Q: The target is a DUF982 domain-containing protein from Rhizobium, and the binder is a nanobody.

Target sequence: MGGFHAGDGARVLWKSVVILHLRKSITVRSAKQAFDLLSARWPVSDGKAYIAALEACEGVDDGLVSDESAQELFLLALKEAEIPYSAENER

Starting nanobody, numbered sequentially: QLQLVESGGGLVQAGGSMRLSCAASGSSKFLSEGWHRQAPGKQRELVAAIIARRTFYDDSVKGRFTISRDNTKNTVYLQMNSLKVEDTAVYYCARRTYDGGFLDYWGQGTQVTVSS

In silico complex, binder last:
Amino acid sequence: MGGFHAGDGARVLWKSVVILHLRKSITVRSAKQAFDLLSARWPVSDGKAYIAALEACEGVDDGLVSDESAQELFLLALKEAEIPYSAENER
Amino acid sequence: QLQLVESGGGLVQAGGSMRLSCAASGSSKFLSEGWHRQAPGKQRELVAAIIARRTFYDDSVKGRFTISRDNTKNTVYLQMNSLKVEDTAVYYCARRTYDGGFLDYWGQGTQVTVSS
């Protein structure tokens, strides 16, 4: 049930998706999905990059943070947590 | 124009308790909020924060301090128990937002003095 709320804090799918290379691959397509992953169980619970990513991904729905900035900060959190990943264009 | 106003500071004996309040005027969106402190001759340091409904504490205050928020009053609190002389500092509330990068807004600070 993917919907966009254009100009009103709409959720936007990332142009490049991030694929986490864990035992099972996890594909992250949006700031919302990144936020959910960061909020659930994160291996570095007080890391600076983790905190910045959590703040940024939460801020996308409020229109405070662009999706590009949130993704960039999410990638830094992945590096801090030593989670291997790749980025792939999707449409 | 966002303004943050701290209150509740003052003089307290070691072992005592004190509650700081930070009222925000204005309805700005923000990413996180928290309390920092600066003791004489030291750099300002984070004490406690609320980020995405999670709380974070400096190790020196864990178990003694509690941060909380009353959304209806747009106010954040710092409950400080079992106070130590080392807790003596100016306490600042802060909010973090984003505009091309992280931006922090600070209150003017409130003095907390813990006497032995």

A: Every structure and effect on binding here is a computed prediction, presumably a reasonable guess, and not a measurement.

Q: What is the expected affinity change for the nanobody mutant with I51→M and F56→Y?

A: None to speak of, so the starting design remains the reference. In CDR2, methionine keeps the contact with target E55 but loses target I51 and L54, while tyrosine rests on target I51 as phenylalanine does. The binder shifts, and its R53 meets target E58.

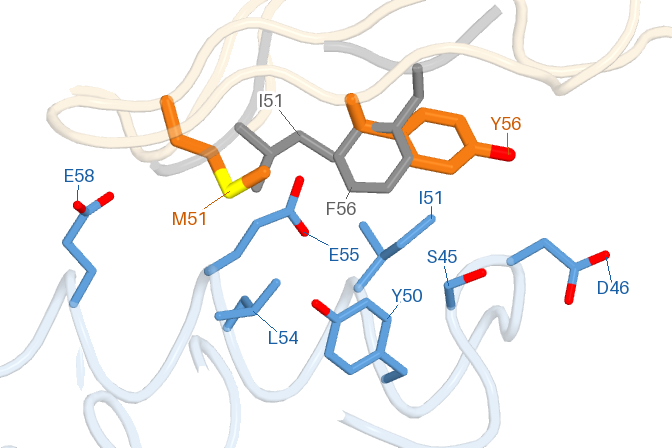
I51→M and F56→Y near target I51, L54 and E55, with old side chains gray, new ones orange and target residues blue. Throughout, dashed lines are the polar contacts of just the one model drawn; a bond that most other predictions lack is treated as absent in the text.

Q: Assume F30→L and L31→M are introduced. Is binding predicted to drop?

A: Yes, steeply. In CDR1 of the reference, F30 only grazes target L64, whereas L31 nestles against target E55, L64 and V65. The mutant has no reliable placement on the target. Losing the leucine's fit seems the likelier cause, but the pair doesn't separate the two effects.

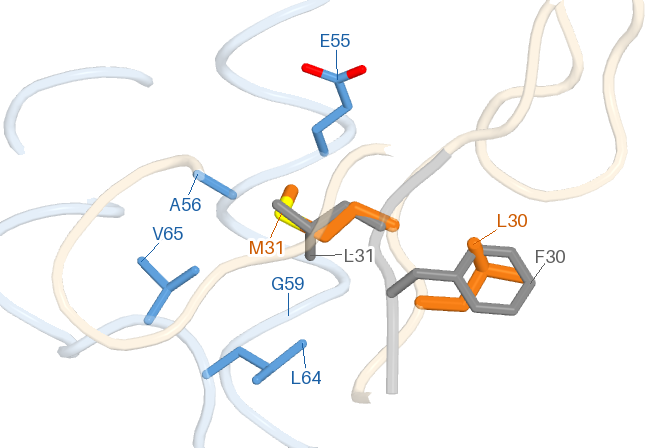
F30→L and L31→M overlaid on the reference pose, near target E55, L64 and V65.

Q: If L31→A is made, does predicted binding suffer?

A: Yes, badly, and no trustworthy bound structure emerges. Alanine is probably too short to cover the hydrophobic patch that leucine reaches at target L64 and V65.

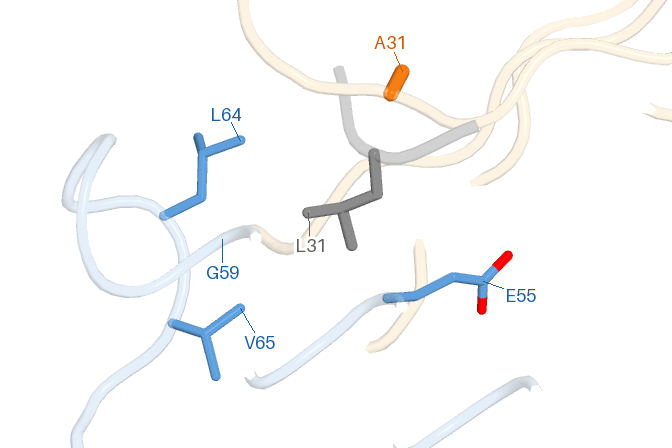
L31→A overlaid on the reference pose, beside target E55, L64 and V65.

Q: Do K29→R and F102→L give better predicted affinity than the reference has?

A: No, far poorer. In the reference, K29 of CDR1 hydrogen-bonds to the backbone of target D62 and leans on target L64, while F102 of CDR3 covers target A52 and L73. The replacements preserve positive charge and hydrophobicity, yet the mutant's position is uncertain. Either could be responsible.

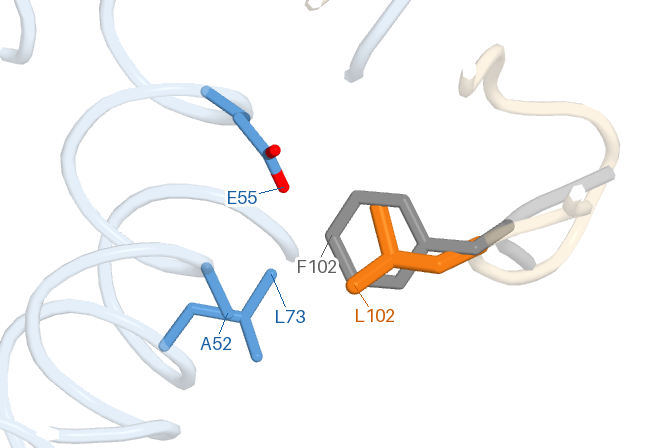
F102→L beside target A52, E55 and L73.

Q: What affinity change is expected for K29→G with F102→L?

A: A large decrease, with no dependable pose. Glycine removes the side chain that reaches target D62 and L64. However, this mutant shares F102→L with the previous one, so the loss cannot be pinned on binder position 29.

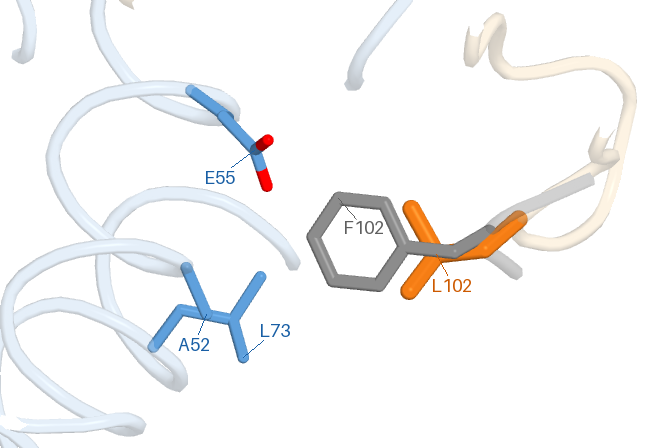
F102→L superimposed on the reference pose, near target A52 and L73.

Q: Suppose L31→I and R96→K are introduced. Is binding predicted to fall?

A: Yes, sharply, and the new contacts are uncertain. In the reference, R96 of CDR3 forms a salt bridge with target E55, which binder L31 also touches. Lysine keeps the charge but lacks arginine's broad hydrogen-bonding head, and isoleucine branches closer to the backbone than leucine. Either change of shape might spoil the fit.

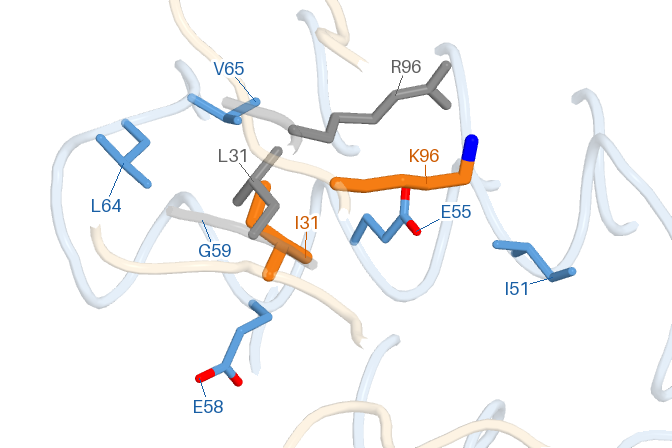
L31→I and R96→K around target E55, L64 and V65.

Q: If K29→D is made, does modelled binding suffer?

A: Yes, severely, and the binder cannot be placed with confidence. The lysine contacts target D62 and L64 along an acidic stretch. A short, negative aspartate would plausibly lose those contacts and be repelled as well.

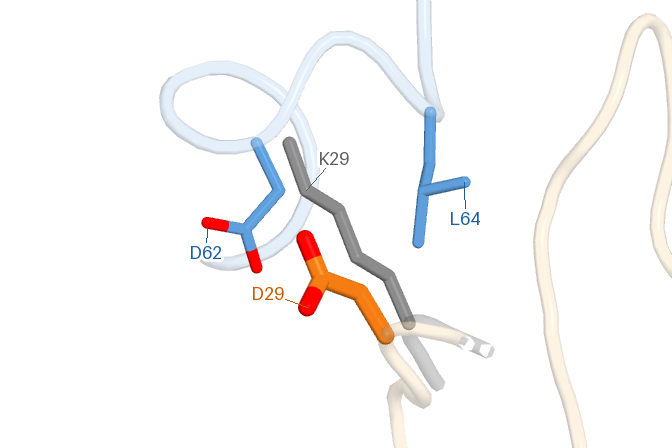
K29→D overlaid on the reference pose, beside target D62 and L64.

Q: Do R54→N and R96→H improve on the reference's predicted affinity?

A: No, it is much poorer, with no convincing bound arrangement. In the reference, R54 of CDR2 lies against target S39 and hydrogen-bonds to its backbone, while R96 pairs with target E55. Both new side chains are shorter, and histidine is mostly neutral, so the salt bridge probably goes. Their separate effects are unknown.

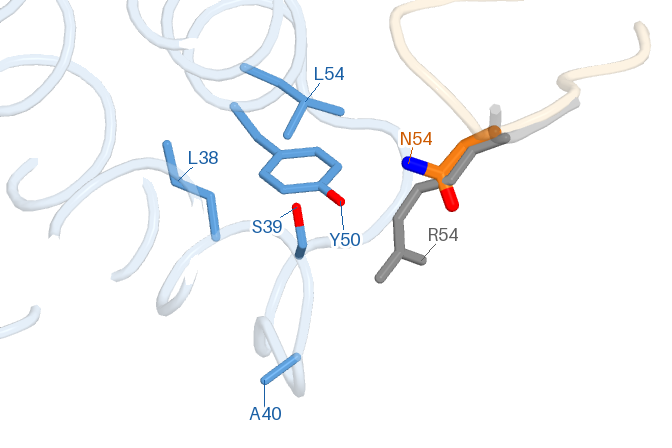
R54→N superimposed on the reference pose, near target S39, Y50 and L54.

Q: What is the expected affinity change for F102→L alone?

A: A large decrease, again without a reliable pose. Leucine apparently cannot replace the broad aromatic ring over the target's helical residues A52 and L73. This alone could account for both earlier mutants containing F102→L, so they say little about arginine or glycine at binder position 29.

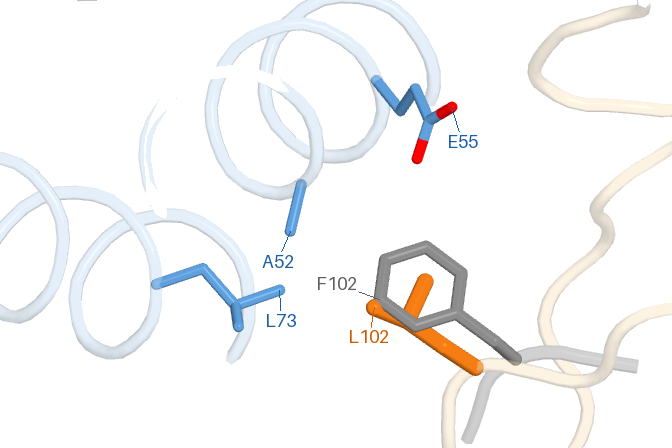
F102→L next to target A52, E55 and L73.

Q: Assume I51→M and D58→N are introduced. Is binding predicted to drop?

A: No, it is predicted to rise, and this CDR2 mutant becomes the reference. Methionine keeps target L54 and E55 and trades target I51 for E58, with which binder R53 gains a salt bridge. Binder position 58 has no steady target contact before or after, though removing a negative charge may suit this acidic surface. I51→M brings no gain when paired with F56→Y, so D58→N may matter, but neither is seen alone.

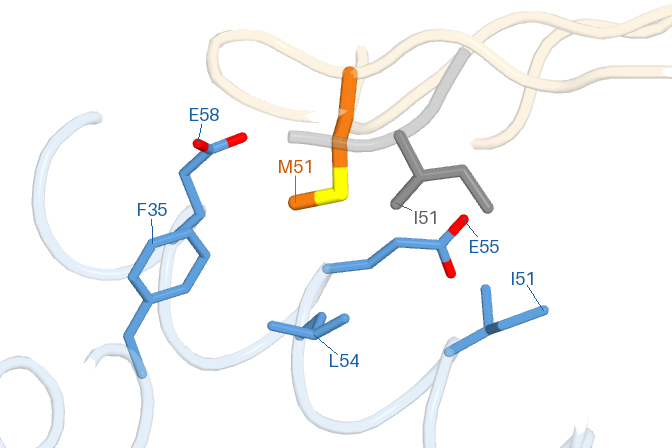
I51→M among target I51, L54, E55 and E58.

Q: If R54→Y is added, does predicted binding suffer?

A: No, it actually improves, making this the new reference. In the outgoing reference, binder R54 hydrogen-bonds to target Y50. Tyrosine keeps that bond and also lies against target S39 and L54, so the extra packing probably helps. Nearby, binder F56 exchanges target Y50 and L54 for D46, and binder M51 loses target E58.

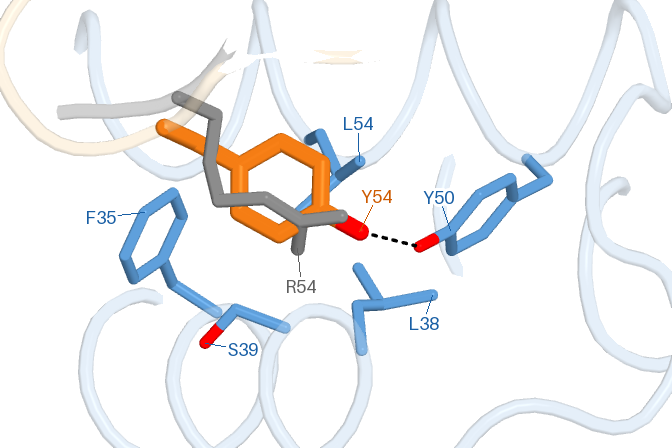
R54→Y beside target F35, S39, Y50 and L54.

Q: Do K29→Q and R53→T give better computed affinity than this reference?

A: No, far poorer, and the pose becomes uncertain. In the reference, K29 touches target L64. R53 of CDR2 rests on target F35, forms salt bridges with target E58 and D61, and hydrogen-bonds to that E58 through its own backbone. Threonine would relieve a like-charge approach to target K32 but forfeit the salt bridges. That is a plausible cause, though K29→Q may contribute.

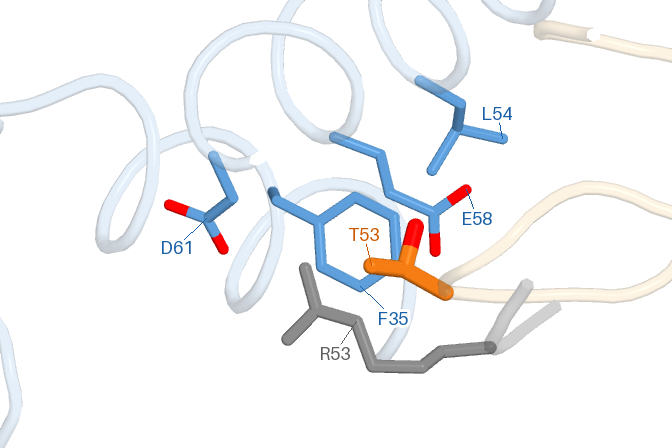
R53→T overlaid on the reference pose, near target F35, E58 and D61.

Q: What affinity change is expected for F56→Y by itself?

A: Essentially none, so the reference stands. Phenylalanine touches target D46 and I51. Tyrosine lies against target S45, Y50 and I51 and hydrogen-bonds to target D46 and the S45 backbone. The added contacts don't explain the level result; perhaps the bonds only repay the cost of stripping water from the hydroxyl.

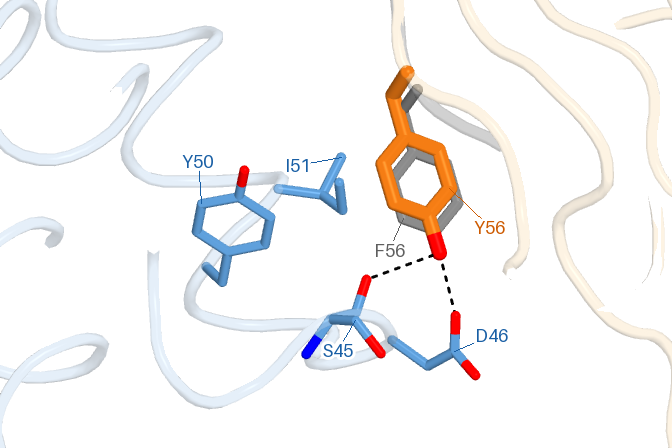
F56→Y among target S45, D46, Y50 and I51.

Q: Suppose A52→G and F56→Y come together. Is binding predicted to fall?

A: No, it is predicted to rise, and both replacements enter the reference. In CDR2, A52 hydrogen-bonds through its backbone to target E58, which glycine only brushes. Binder Y56 keeps target I51, gives up target D46 and bonds to the backbone of target S45, while binder Y54 loses its bond to target Y50. Since F56→Y alone is neutral, glycine appears to make the difference, at least alongside tyrosine. The contacts don't show why, though a more flexible loop might settle better.

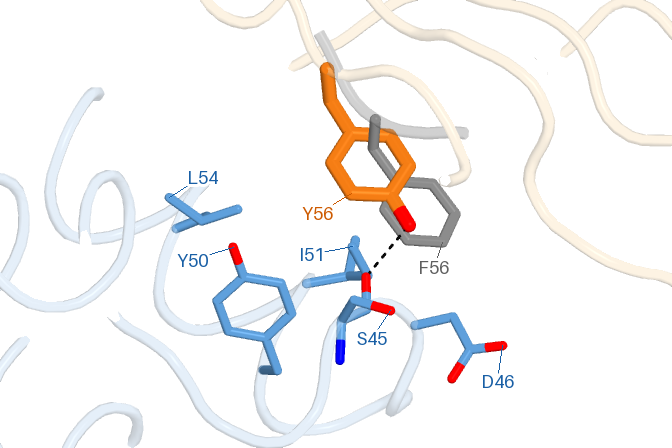
F56→Y near target S45, D46, I51 and L54.

Q: If S32→N is made, does modelled binding suffer?

A: Yes, greatly, leaving no dependable pose. S32 of CDR1 sits against target E55 and hydrogen-bonds to it. Asparagine can donate hydrogen bonds too, so the trouble is probably its greater size or different geometry.

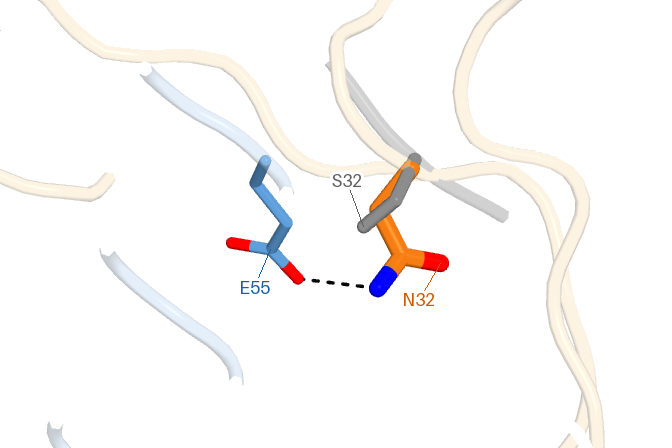
S32→N beside target E55.

Q: Does S32→F give better predicted affinity than the reference has?

A: No, much poorer, and its placement is unreliable. Phenylalanine removes the hydroxyl that bonds to target E55 and brings a bulky nonpolar ring toward that charge. Together with the asparagine result, this suggests room for only a small residue.

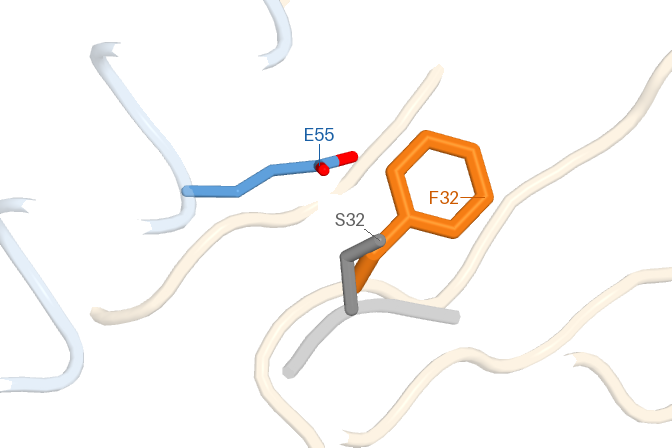
S32→F beside target E55.

Q: What is the expected affinity change for R96→N?

A: A large decrease, with no clear binding geometry. Short, neutral asparagine cannot reproduce arginine's salt bridge with target E55. This isolates the importance of binder R96 and fits the losses in the double mutants carrying lysine or histidine there.

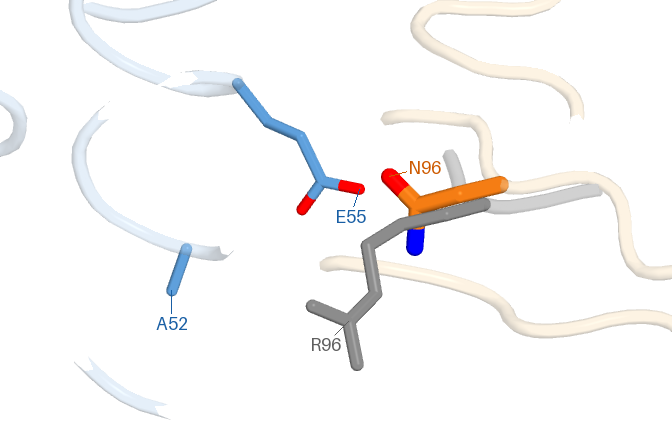
R96→N overlaid on the reference pose, near target A52 and E55.

Q: Which design comes out best overall?

A: The one carrying I51→M, A52→G, R54→Y, F56→Y and D58→N, all in CDR2. It is predicted to bind far better than the start, with moderate confidence in the modelled interface.

Final sequence: QLQLVESGGGLVQAGGSMRLSCAASGSSKFLSEGWHRQAPGKQRELVAAIMGRYTYYNDSVKGRFTISRDNTKNTVYLQMNSLKVEDTAVYYCARRTYDGGFLDYWGQGTQVTVSS

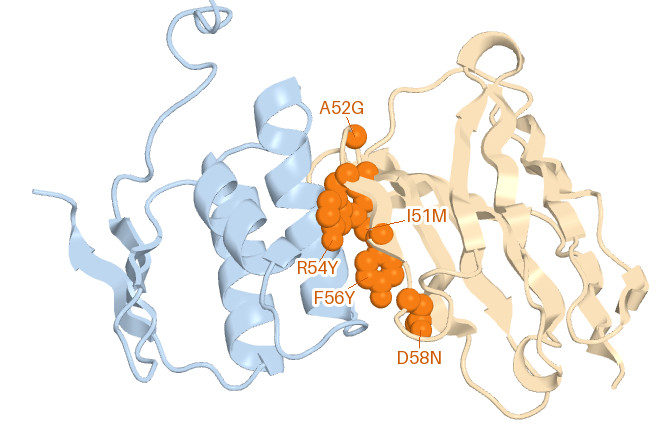
The whole final complex, with the target pale blue, the binder pale orange and side chains that differ from the start as orange spheres.

Q: What does this target want from a binder?

A: The predictions favor surrounding target E55 with an arginine at binder position 96 for the salt bridge, a small serine at 32 for the hydrogen bond, and a leucine at 31 that also covers target L64 and V65. They favor phenylalanine at binder position 102 over target A52 and L73. Binder Y98 contacts target V65 and S69, though no replacement probes it.

In CDR2, they favor arginine at 53 facing target E58 and tyrosine at 54 against target F35, S39 and L54. Binder M51 with N58, and G52 with Y56, are supported as pairs.

On the binder, they argue against aspartate at 29, alanine at 31, larger residues at 32, a short neutral residue at 96 and leucine at 102. In the CDR1 and CDR3 mutants seen here, preserving charge or hydrophobicity is not enough, so side-chain shape appears to matter too.